Side-chain replacements in a minibinder against a Kickxellaceae DUF1748 protein

The target is a DUF1748-domain-containing protein from Kickxellaceae.

Target sequence: MALGRLIHIGVDLVLVSTALAGIRQATGLKFRPESLTDSKNIQSYIDSYLAIGEKTVGLATYQMTNNPTYFSRKFY

Starting binder: NEEEEMEELAEEIAELAREARASDSVEEKRRYMLRILALLLELAVRAIRQGGDDERAAELVQDGTKNLILVIISRVERALAEEEEEQ

Every structure and change in binding described here is computed, and none is measured.

The first variant changes the binder's Leu68 and Leu70 to Tyr, Glu83 to Lys and Glu86 to Leu. The leucines touch target Leu20 and Leu36, respectively, and both glutamates pair with target Arg5. If the binder takes these on, its engagement will likely be severely impaired. No reliable pose emerges. Bulky tyrosines may crowd the interface, though the charge changes could also contribute. The starting design remains the parent.

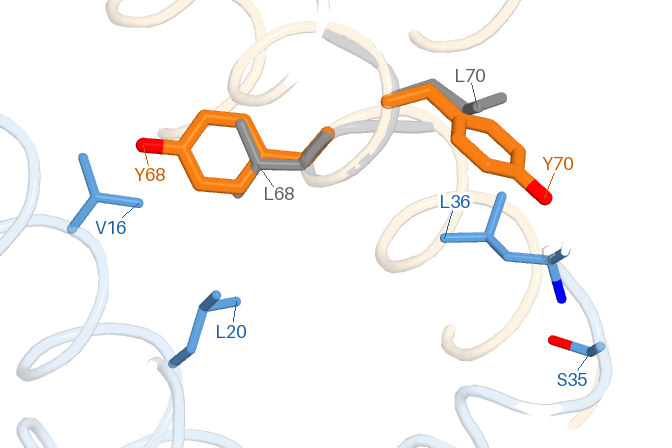
Leu68 to Tyr and Leu70 to Tyr, laid onto the parent's pose near target Leu20 and Leu36, with old side chains gray, new ones orange and target residues blue. These views use one predicted model apiece and draw its polar contacts as dashes; the discussion ignores those that don't recur across predictions.

Next come Arg30 to Lys, Met33 to Gln, Arg75 to Lys and Glu86 to Met. Both arginines form salt bridges with target Asp12, Met33 touches target Val16, and Glu86 pairs with target Arg5. Predicted affinity goes sharply down, and the model cannot place the binder confidently. Lysine keeps the charge but lacks arginine's broad hydrogen-bonding group, which may matter at Asp12.

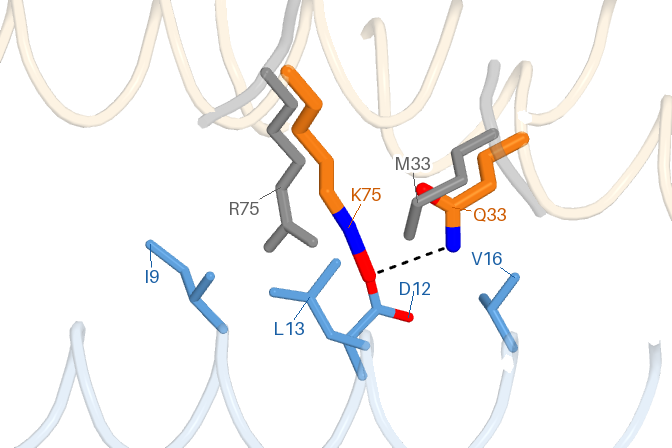
Met33 to Gln and Arg75 to Lys, with target Ile9, Asp12, Leu13 and Val16.

Another variant combines Arg30 to Tyr, Gln62 to Ala, Lys66 to Val and Glu86 to Phe. Arg30 and Glu86 make the salt bridges just described, Gln62 hydrogen-bonds to the backbone of target Lys30, and Lys66 lies against target Phe31 and Leu36. The model estimates that this greatly diminishes binding. The pose is uncertain, plausibly because several polar anchors go at once.

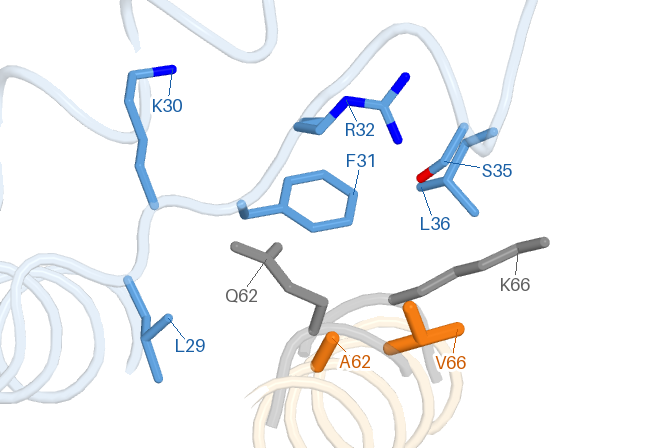
Gln62 to Ala and Lys66 to Val, with target Lys30, Phe31 and Leu36.

Val45 to Ala is paired with Thr65 to Met. Val45 has no steady target contact, while Thr65 touches target Phe31. Following these replacements, the target is predicted to be bound better than by the parent. Met65 reaches target Leu20 and Leu29 as well as Phe31, and binder Gln62 gains a hydrogen bond to the backbone of target Arg32. A long, flexible, nonpolar side chain probably fills this greasy patch better than threonine, although Ala45 could help indirectly. This variant becomes the parent.

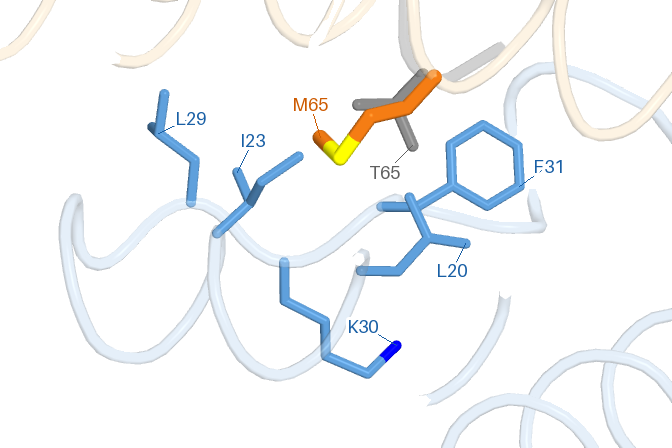
Thr65 to Met, with target Leu20, Leu29 and Phe31.

On that parent, Met33 goes to Val, Met65 to Trp, Lys66 to Asn and Arg75 to Tyr. Met33 touches target Val16, Met65 and Lys66 share target Phe31, and Arg75 pairs with target Asp12. The set is predicted to be strongly unfavorable for binding, and gives no dependable pose. Tryptophan may be too large for methionine's space, and tyrosine cannot replace the salt bridge.

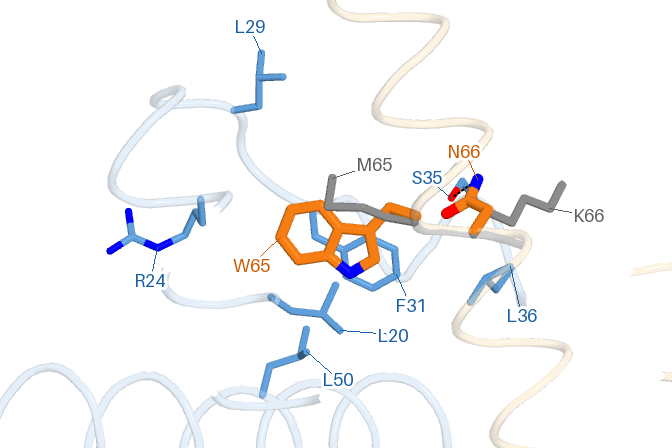
Met65 to Trp and Lys66 to Asn, with target Leu20, Phe31, Ser35 and Leu36.

The next variant has Ile69 to Leu, Leu70 to Thr, Glu83 to Lys and Glu86 to Arg. Ile69 touches target Phe31 and Leu36, Leu70 also meets Leu36, Glu83 rests on target Ala2, and Glu86 pairs with target Arg5. Its affinity is estimated to be close to the parent's. Leu69 adds target Leu20, Thr70 only grazes Leu36, and neither new basic residue holds a contact. The two glutamates seem dispensable, unless gains and losses cancel. The parent stays.

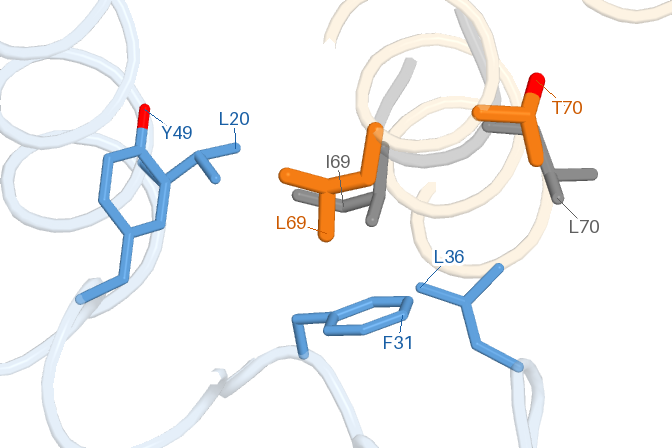
Ile69 to Leu and Leu70 to Thr, with target Leu20, Phe31 and Leu36.

Leu40 to Lys comes with Glu86 to Tyr. Leu40 sits against target Ile23, and Glu86 pairs with target Arg5. With these two, engagement will likely be much weaker. No convincing complex is found. Since the previous variant tolerates losing Glu86, the likelier cause is a charge pressed against nonpolar Ile23.

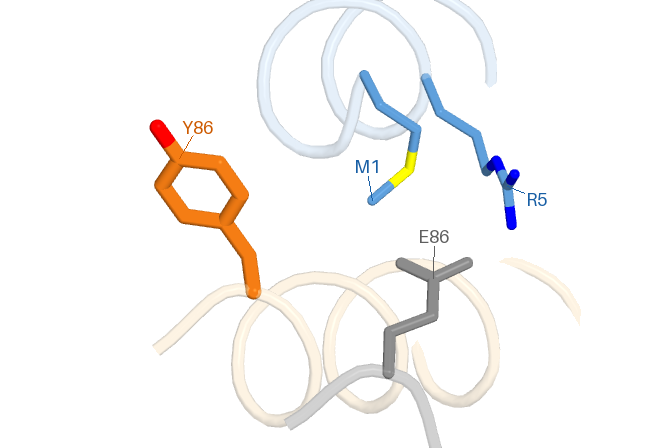
Glu86 to Tyr, laid onto the parent's pose near target Met1 and Arg5.

Then come Ile48 to His, Gln62 to Lys, Lys66 to Gln and Ile69 to Leu. Ile48 covers target Ala26 and Thr27, Gln62 bonds to the backbone of target Lys30 and Arg32, and Lys66 and Ile69 share target Phe31 and Leu36. The affinity prediction falls steeply. His48 trades its packing for a hydrogen bond to the Ala26 backbone, and Lys62 loses the backbone bonds, merely brushing target Leu29. Gln66 keeps lysine's contacts, while Leu69 swaps Leu36 for target Leu20 and Tyr49. The losses at 48 and 62 look the most costly.

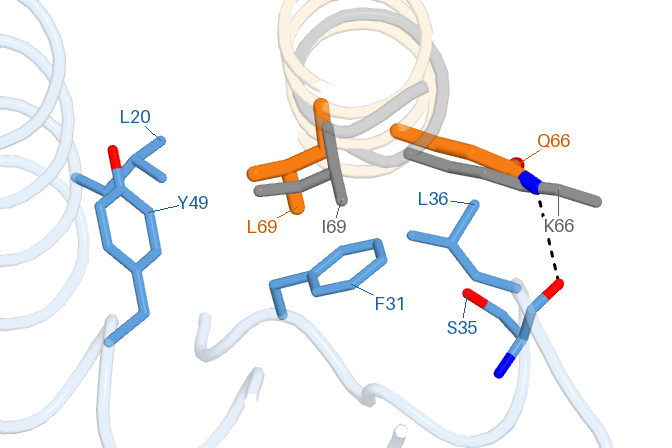
Ile69 to Leu and Lys66 to Gln, with target Leu20, Phe31, Leu36 and Tyr49.

Glu19 to Ala, Leu37 to Phe, Ile48 to Ala and Arg75 to Leu are tried together. Glu19 has no steady partner, Leu37 touches target Ala19, Ile48 covers target Ala26 and Thr27, and Arg75 meets target Ile9 and Asp12. The model estimates diminished binding. Phe37 adds target Val16, but Ala48 hardly reaches its partners and Leu75 keeps only a faint touch on Ile9. The lost packing and salt bridge probably outweigh what the ring adds.

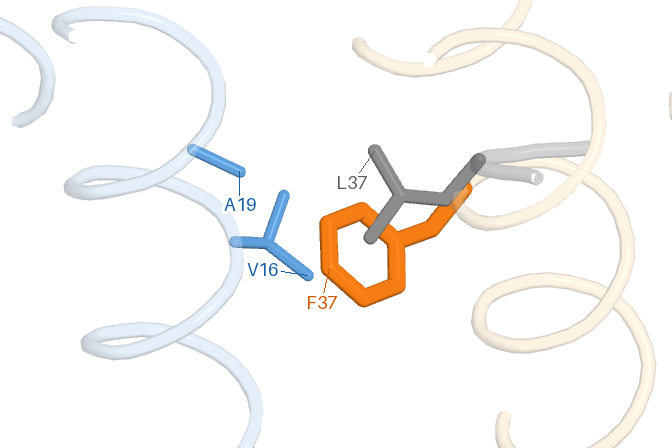
Leu37 to Phe, with target Val16 and Ala19.

Arg30 to Met is combined with Leu68 to Met. Arg30 pairs with target Asp12, and Leu68 lies on target Val16 and Leu20. After these replacements, the target is expected to be bound far less well than by the parent. The binder has no trustworthy placement. Leucine to methionine is usually mild, so suspicion falls on removing the charge beside Asp12.

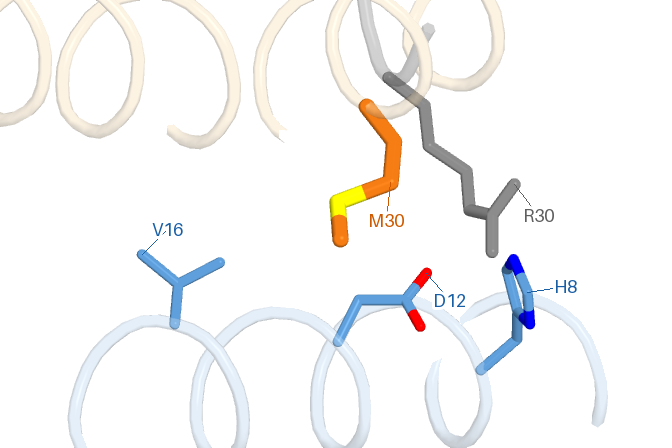
Arg30 to Met, with target His8, Asp12 and Val16.

Now Gln62 and Ile72 both go to Leu. Gln62 bonds to the backbone of target Lys30 and Arg32, while Ile72 touches target Leu13, Val16 and Tyr49. The pair is computed to be unfavorable for binding. Leu72 keeps the same partners, whereas Leu62 settles against target Leu29 and cannot hydrogen-bond through its side chain. This suggests that the target's loop prefers an amide here to extra nonpolar packing.

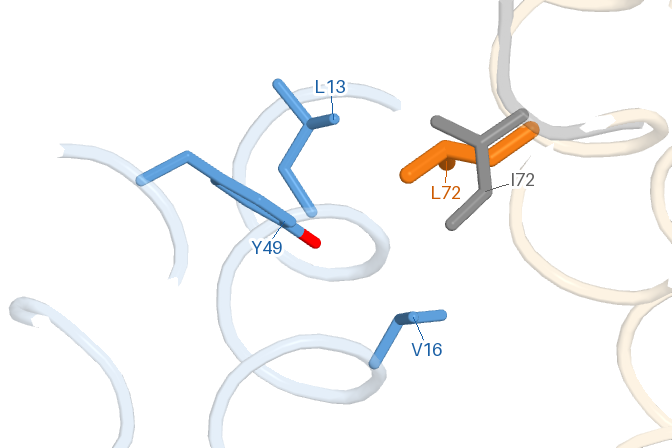
Ile72 to Leu, with target Leu13, Val16 and Tyr49.

Arg30 to Tyr and Arg75 to Asp replace both salt-bridge partners of target Asp12. This variant's affinity is estimated to be far lower than the parent's, with no well-defined pose. Asp12 presumably loses its compensating positive charges and faces a repelling carboxylate instead.

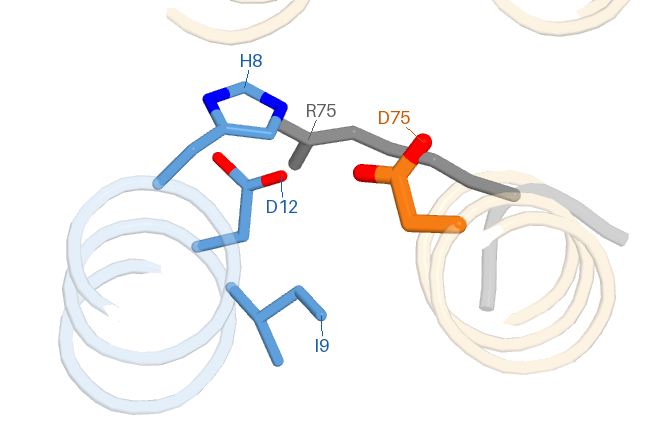
Arg75 to Asp, with target His8, Ile9 and Asp12.

Ala44 to Val accompanies Glu86 to Tyr. Ala44 touches target Ile23, and Glu86 pairs with target Arg5. If the binder takes these on, engagement will likely be preserved. Val44 still meets Ile23, so there appears to be room for a slightly larger group, and Tyr86 makes no lasting contact. Tolerance of Tyr86 here also points to Lys40 as the trouble in their earlier pairing. The parent is unchanged.

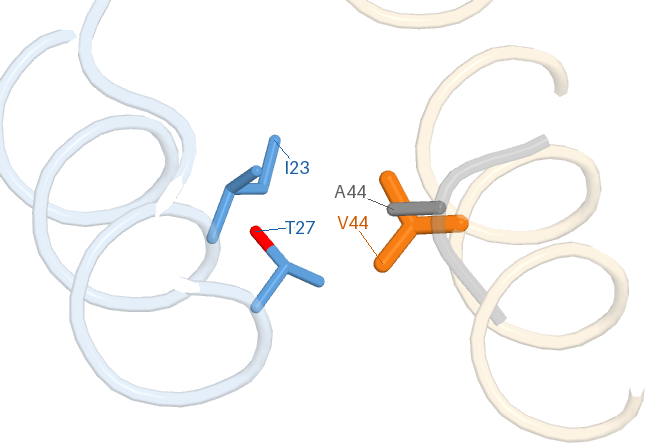
Ala44 to Val, with target Ile23 and Thr27.

Ile48 to Val is tried with Ile69 to Leu. Ile48 covers target Ala26 and Thr27, and Ile69 touches target Phe31 and Leu36. Predicted affinity goes up. Val48 keeps both partners, and Leu69 adds target Leu20 to its own, though a few contacts elsewhere slip. Leucine's different branching may suit this patch. However, Leu69 also appears in a neutral variant and a much weaker one, so its value may depend on its company, and neither replacement can take sole credit. Both carry forward into the new parent.

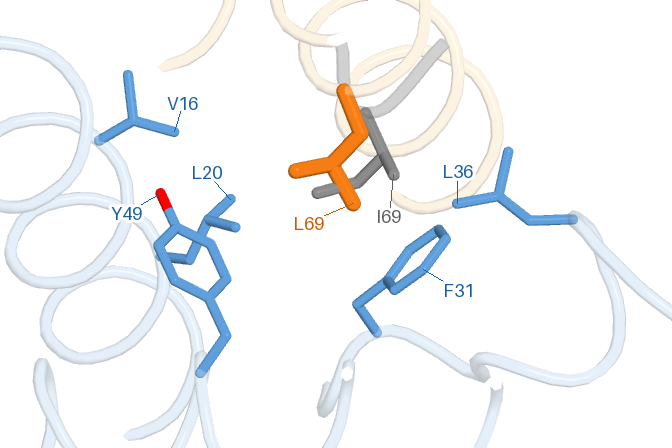
Ile69 to Leu, with target Leu20, Phe31 and Leu36.

Val48 to Ile then comes with Val61 to Asp. Val48 touches target Ala26 and Thr27, and Val61 touches target Leu29. The model estimates a large loss of binding and settles on no clear pose. Isoleucine at 48 is tolerated in earlier parents, so the probable cause is a carboxylate buried against Leu29.

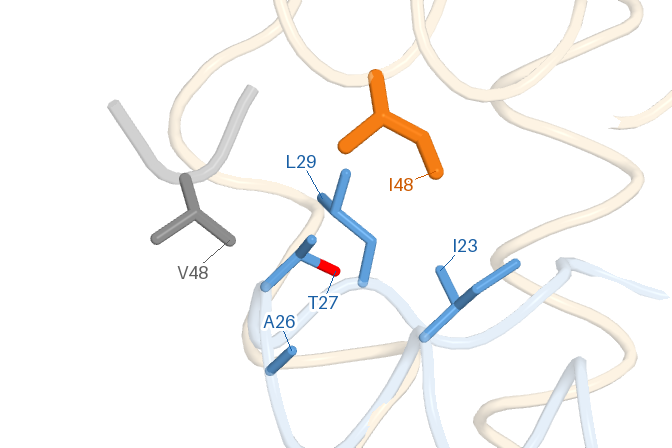
Val48 to Ile, laid onto the parent's pose near target Ala26 and Thr27.

Another set is Asp53 to Gly, Ile72 to Val, Ala81 to Lys and Glu83 to Phe. In this parent, Ile72 touches target Val16, Glu83 pairs with target Arg5, and the other two have no steady target contact. With these replacements, the target is predicted to be bound better than by the parent. Val72 keeps Val16, while Gly53, Lys81 and Phe83 hold no target contact. The contacts do not explain the gain. All four replacements are kept.

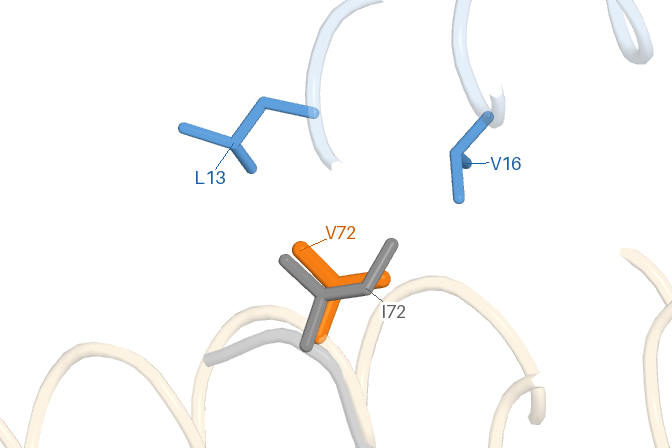
Ile72 to Val, with target Leu13 and Val16.

That variant is the best overall, with a confidently modelled interface and predicted binding far better than the starting design's. It carries Val45 to Ala, Ile48 to Val, Asp53 to Gly, Thr65 to Met, Ile69 to Leu, Ile72 to Val, Ala81 to Lys and Glu83 to Phe.

Final binder: NEEEEMEELAEEIAELAREARASDSVEEKRRYMLRILALLLELAARAVRQGGGDERAAELVQDGMKNLLLVVISRVERALKEFEEEQ

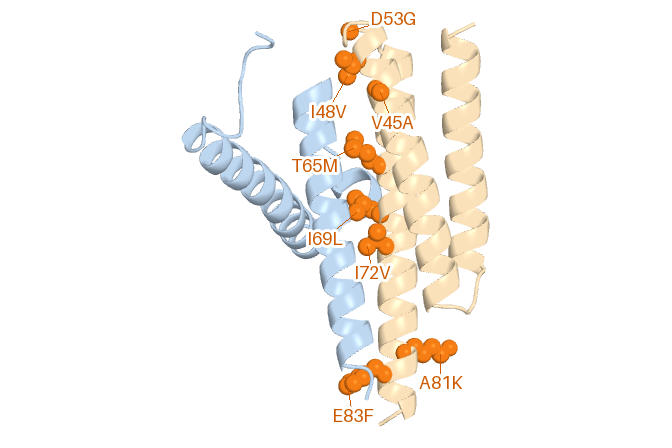
The whole final complex, with the target pale blue, the binder pale orange and side chains that differ from the start as orange spheres.

For this target, the predictions favor a nonpolar face on the binder's second and third helices, held by a few polar anchors. Binder Arg30 and Arg75 pair with target Asp12, and Gln62 bonds to the target's loop backbone at Lys30. Every variant replacing any of these three fares worse, though always alongside other changes.

For packing, the predictions favor binder Met65 and Leu69 against target Leu20 and Phe31, Leu40 and a small residue at 44 against target Ile23, and valine or isoleucine at 48 over target Ala26 and Thr27. They also favor keeping Val61 on target Leu29 and aliphatic residues at 68 and 72 on target Val16. The binder's glutamates at 83 and 86 appear optional. The things to avoid, by these predictions, are charges at 40 or 61, loss of either arginine or the Gln62 amide, and, more tentatively, large aromatics at 65, 68 or 70 and histidine or alanine at 48.